# Mutating a minibinder against 1,4-dihydroxy-2-naphthoyl-CoA thioesterase 2

The target is 1,4-dihydroxy-2-naphthoyl-CoA thioesterase 2 from Mesangiospermae, or possibly one domain of it.

Target sequence: MDPKSPEFIIDQPLKILGFVFDELSATRVSGHLTLTEKCCQPFKVLHGGVSALIAEALASLGAGIASGFKRVAGIHLSIHHLRPAALGEIVFAESFPVSVGKNIQVWEVRLWKAKKTETPDNKIMVSTSRVTLFCGLPIPDHVKDAPDELKKVISKL

Starting binder: HHHDDDGDEEDDERYAEFMRAIERFHGAAEREARGEDVDLDEYVEEIARALRRMLEDNPDDEEFREAVEDFAENGGDDMRAALQ

Every structure and binding effect described here is computed rather than measured.

## L51F

L51, on the binder's second helix, rests against target F134. The predicted consequence of L51F is weaker binding, so we keep the starting design as the current lead. The new ring reaches target L137 as well as F134, and binder F71 gains contacts, but binder N58 loses touch with target P138. Perhaps the larger side chain fits only by displacing its neighbors.

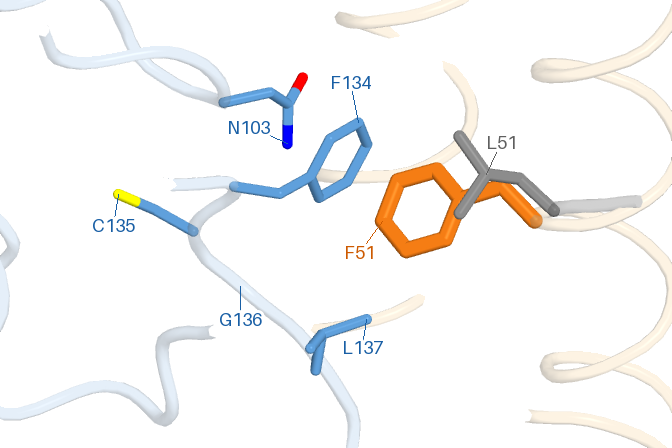
L51F beside target N103 and F134 through L137, with the old side chain gray, the new one orange and target residues blue. Dashes in these pictures mark polar contacts in a single prediction; a bond that most other predictions lack is treated as absent in the text.

## D78E

D78, on the binder's third helix, contacts target I104. D78E comes out as probably tighter than the starting design and becomes the current lead. The glutamate keeps I104, adds target G101 and hydrogen-bonds to the target backbone at K102, N103 and I104. Elsewhere, the backbone of binder F71 gains a hydrogen bond to target N103. The extra methylene seems to bring the carboxylate within reach of the loop's amides, which are natural partners for a negative charge.

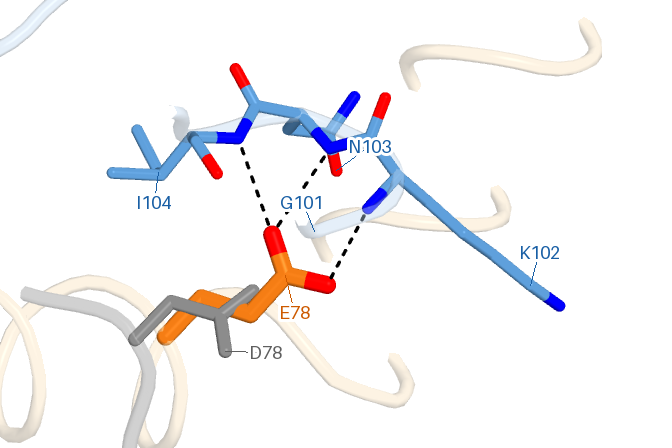
D78E with target G101, K102, N103 and I104.

## E78Y

Binder E78 now bonds to that stretch of target backbone and touches G101 and I104. If we apply E78Y, predicted binding falls sharply, and the glutamate stays. The mutant has no reliable docked position, so there are no new contacts to read. A bulky phenol presumably cannot reproduce the way a carboxylate accepts hydrogen bonds.

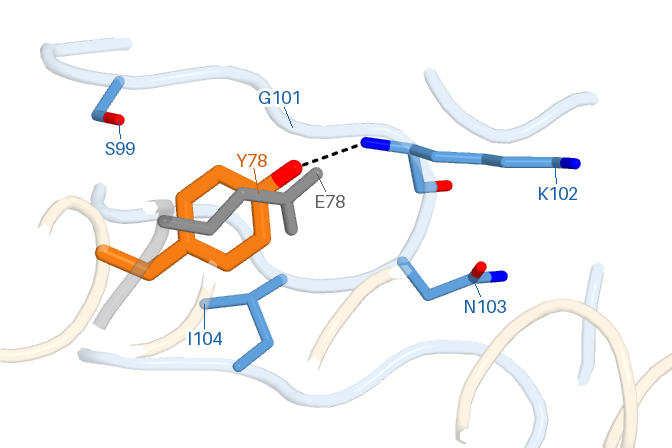
E78Y with target S99 and G101 through I104.

## N58L

N58 sits in the loop after the binder's second helix, against target P138. With N58L, modelled binding weakens greatly, and the mutation is dropped. Where this mutant would bind is uncertain. Asparagine often shapes the turn at a helix end through hydrogen bonds that leucine cannot make, so the damage may lie within the binder.

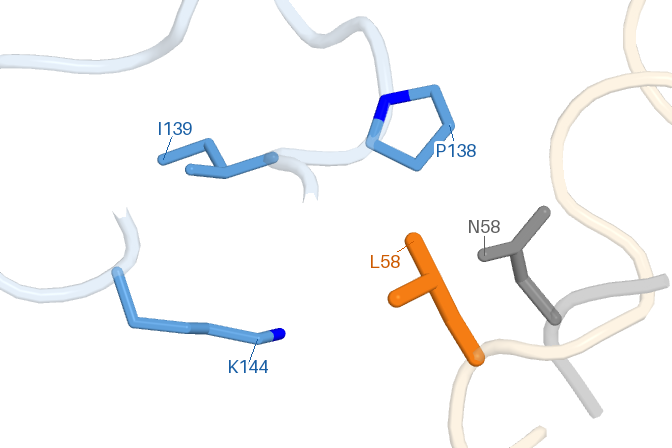
N58L, overlaid on the earlier design's pose, with target P138, I139 and K144.

## N58I

The same asparagine beside target P138 becomes isoleucine. The affinity prediction for N58I is far below that of the current lead, so N58 remains. Again no dependable complex emerges. Two differently branched hydrocarbons give the same result, which suggests that this loop needs asparagine's polarity or backbone preferences.

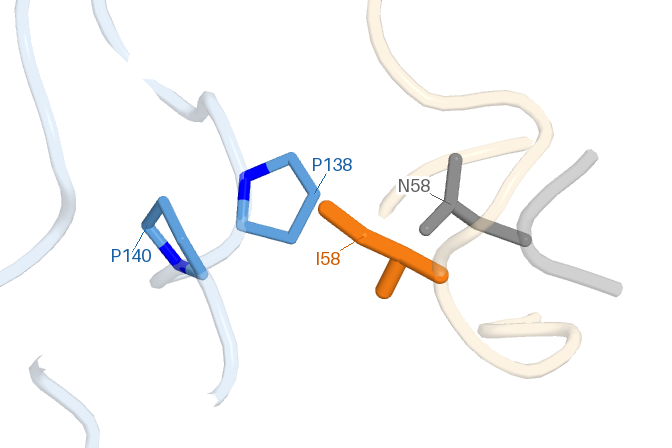
N58I with target P138 and P140.

## D70P

D70, on the binder's third helix, lies against target K102. The D70P mutant's predicted affinity drops steeply, and we leave it behind. Its placement on the target is unresolved. Proline removes a negative charge beside a lysine and also tends to break helices; either could be responsible.

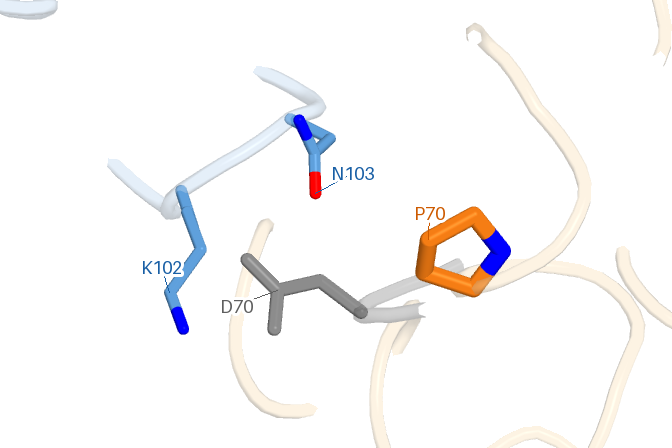
D70P with target K102 and N103.

## I22A

I22, on the binder's first helix, touches target I75. The computed consequence of I22A is essentially preserved binding, and the current lead is unchanged. Alanine still reaches I75, and binder F18 now contacts it too, which may make up for the lost bulk.

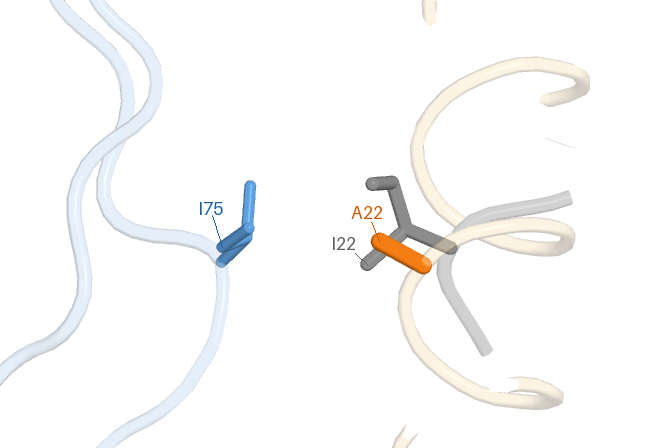
I22A with target I75.

## A67T

A67, on the binder's third helix, touches target G136, and its backbone hydrogen-bonds to target N103. A67T registers as probably tighter, making A67T+D78E the current lead. Threonine keeps G136, hydrogen-bonds to its backbone and adds contact with target F134, although binder Y15 loses target L137. The likely advantage is that one small side chain offers both a hydroxyl for exposed backbone and a methyl for the nonpolar surface next to it.

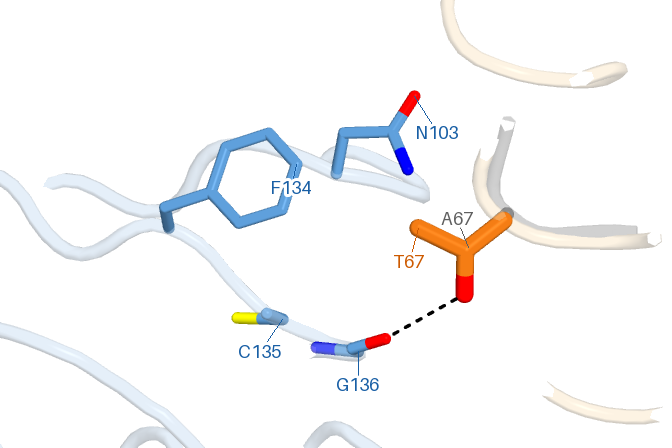
A67T with target N103, F134, C135 and G136.

## L51K

We return to binder L51 and its contact with target F134. If we introduce L51K, binding is expected to go down, so leucine stays. The lysine only grazes target N103, F134 and C135. The binder's first helix picks up new contacts, but binder M19, M54 and T67 lose target I75, L137 and F134, respectively. Taken with the phenylalanine mutant, this suggests a site that prefers a nonpolar side chain of about leucine's size.

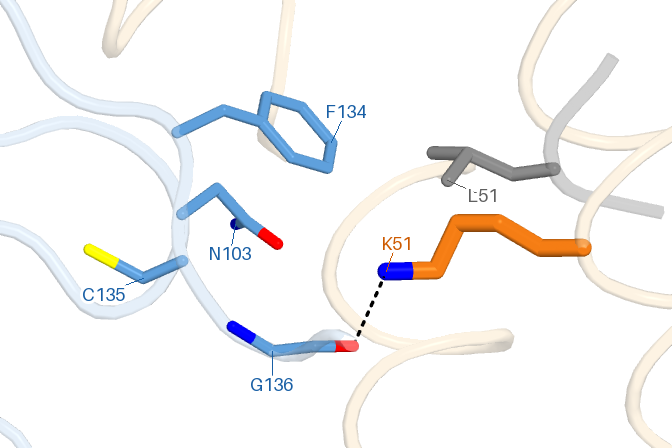
L51K with target N103, F134, C135 and G136.

## E78L

Here leucine replaces binder E78, which bonds to the target backbone from K102 to I104. With E78L, predicted binding becomes much weaker, and the current lead stands. Leucine retains only the I104 contact. The side-chain hydrogen bonds disappear, and binder F71 loses its hold on target N103. Nonpolar contact alone is apparently a poor substitute for the carboxylate.

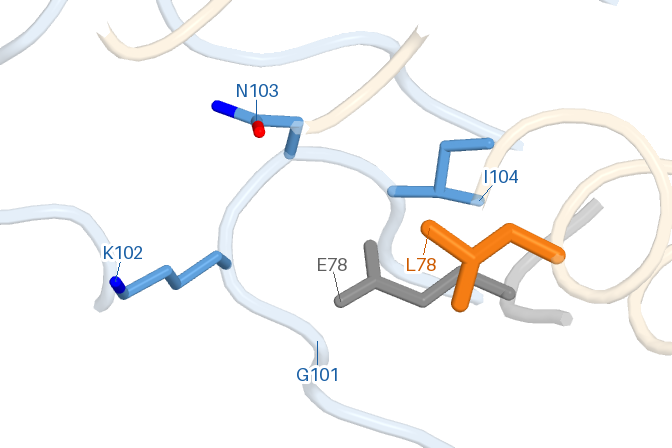
E78L with target G101 through I104.

## H26F

H26, on the binder's first helix, lies against target I75 and H76. The affinity prediction for H26F is about level with the current lead, and the mutation is not carried forward. Phenylalanine touches the same residues, so the ring's shape probably matters more here than histidine's nitrogens.

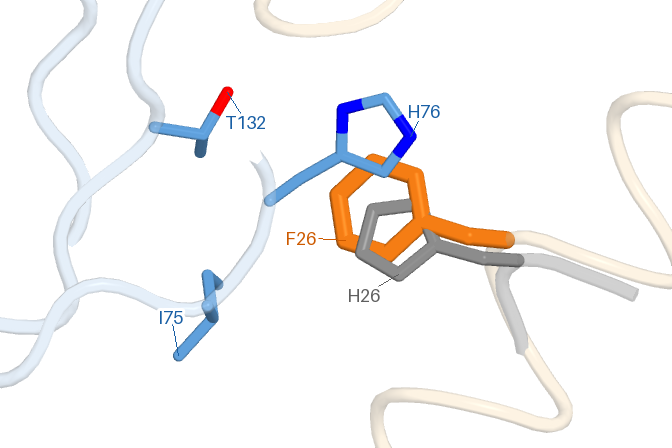
H26F with target I75, H76 and T132.

## E78R

This mutation reverses the charge of binder E78, the partner of the target's K102 to I104 backbone. The E78R mutant's computed affinity decreases drastically, so we retain glutamate. Arginine touches target I104 and hydrogen-bonds to N103, but glutamate's backbone bonds are gone. Binder T67 and F71 also lose their hydrogen bonds to target G136 and N103, respectively, while binder Y15 regains target L137. Across all the residues seen at position 78, the simplest reading is that the site wants a negatively charged acceptor with enough reach.

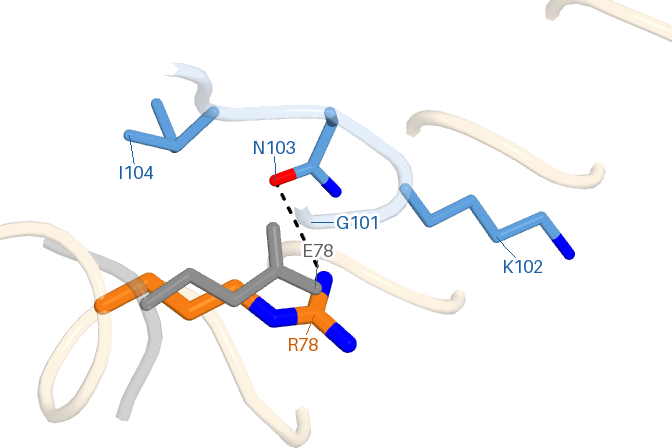
E78R with target G101 through I104.

## I22H

Binder I22, against target I75, now becomes histidine. The predicted consequence of I22H is severely weakened binding, and isoleucine stays. The mutant cannot be placed on the target with any assurance. Since alanine is tolerated, the trouble is more likely a polar, rigid ring in a nonpolar spot than the loss of isoleucine itself.

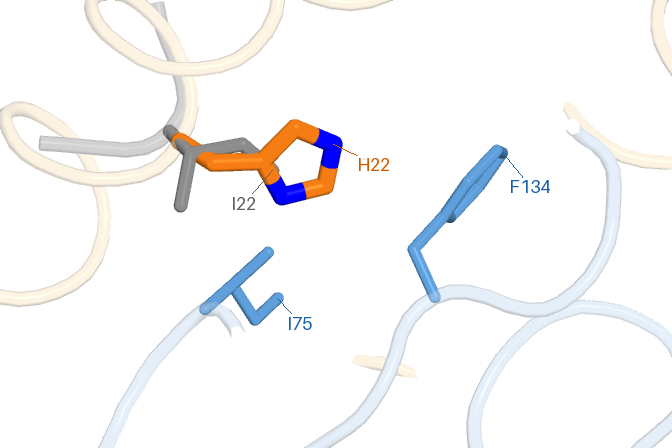
I22H with target I75 and F134.

## E30A

E30, on the binder's first helix, has no persistent contact with the target. E30A comes out as probably indistinguishable in binding from the current lead, which we keep. Alanine makes no lasting contact either, consistent with a position outside the interface.

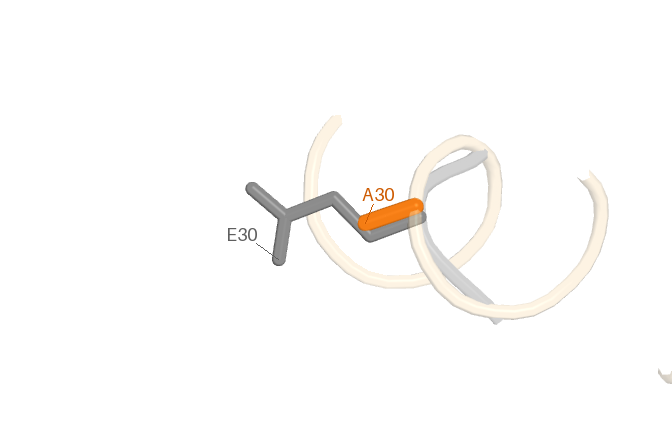
E30A, with no target residue near enough to be drawn.

## A82R

A82, near the end of the binder's third helix, lightly brushes target I104, V106 and T132. If we make A82R, modelled binding goes down a long way, and the mutation is discarded. Arginine settles against T132 alone. The contacts do not explain so large an effect, though a long, charged side chain may suit this largely nonpolar strand surface poorly.

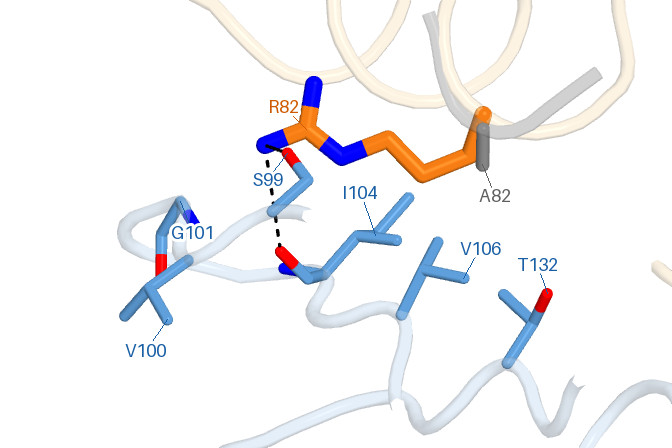
A82R with target S99, V100, G101, I104, V106 and T132.

## M19R

M19, on the binder's first helix, contacts target I75. With M19R, predicted binding improves, and the mutation joins the current lead. Arginine gives up the I75 contact and hydrogen-bonds to the backbone of target G74. Its guanidinium group is a good donor for a carbonyl on an exposed strand, and that bond plausibly outweighs the lost nonpolar contact.

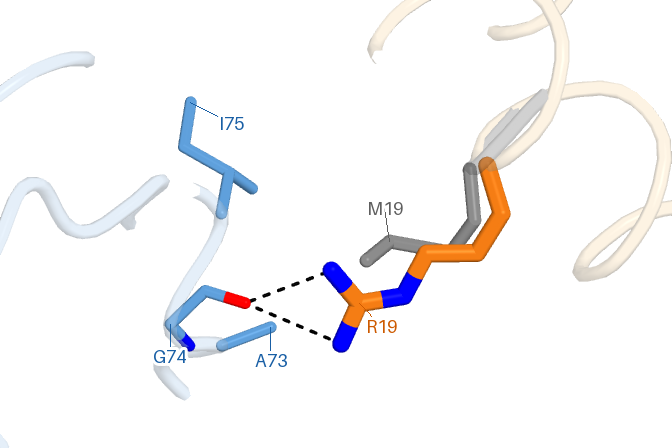
M19R with target A73, G74 and I75.

## The resulting design

The best design overall is M19R+A67T+D78E. It is predicted to bind far better than the starting design, and its interface is modelled with confidence.

Final binder: HHHDDDGDEEDDERYAEFRRAIERFHGAAEREARGEDVDLDEYVEEIARALRRMLEDNPDDEEFRETVEDFAENGGDEMRAALQ

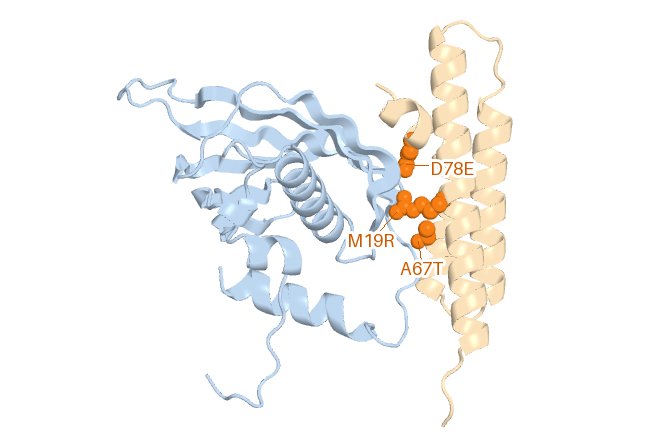
The whole final complex, with the target pale blue, the binder pale orange and the side chains that differ from the start as orange spheres.

## What this target wants from a binder

The predictions favor side chains that hydrogen-bond to exposed target backbone, a feature shared by all three retained mutations. Binder position 78 does best with glutamate, facing target K102 to I104. Position 67 favors threonine, for target G136, and position 19 favors arginine, for target G74.

Around those bonds, the models show mostly nonpolar contact. Binder F18, L51, M54, F64 and F71 cover the patch formed by target F134, L137 and P138, while binder I22, H26 and M79 meet target I75. Of these, only positions 22, 26 and 51 are varied here. Position 51 prefers leucine, 22 accepts isoleucine or alanine, and 26 takes histidine or phenylalanine. Away from the interface, position 30 tolerates alanine.

The predictions argue most strongly against tyrosine, leucine or arginine at binder position 78, leucine or isoleucine at loop position 58, proline at 70, histidine at 22 and arginine at 82. Phenylalanine and lysine at 51 carry a smaller but clear predicted cost.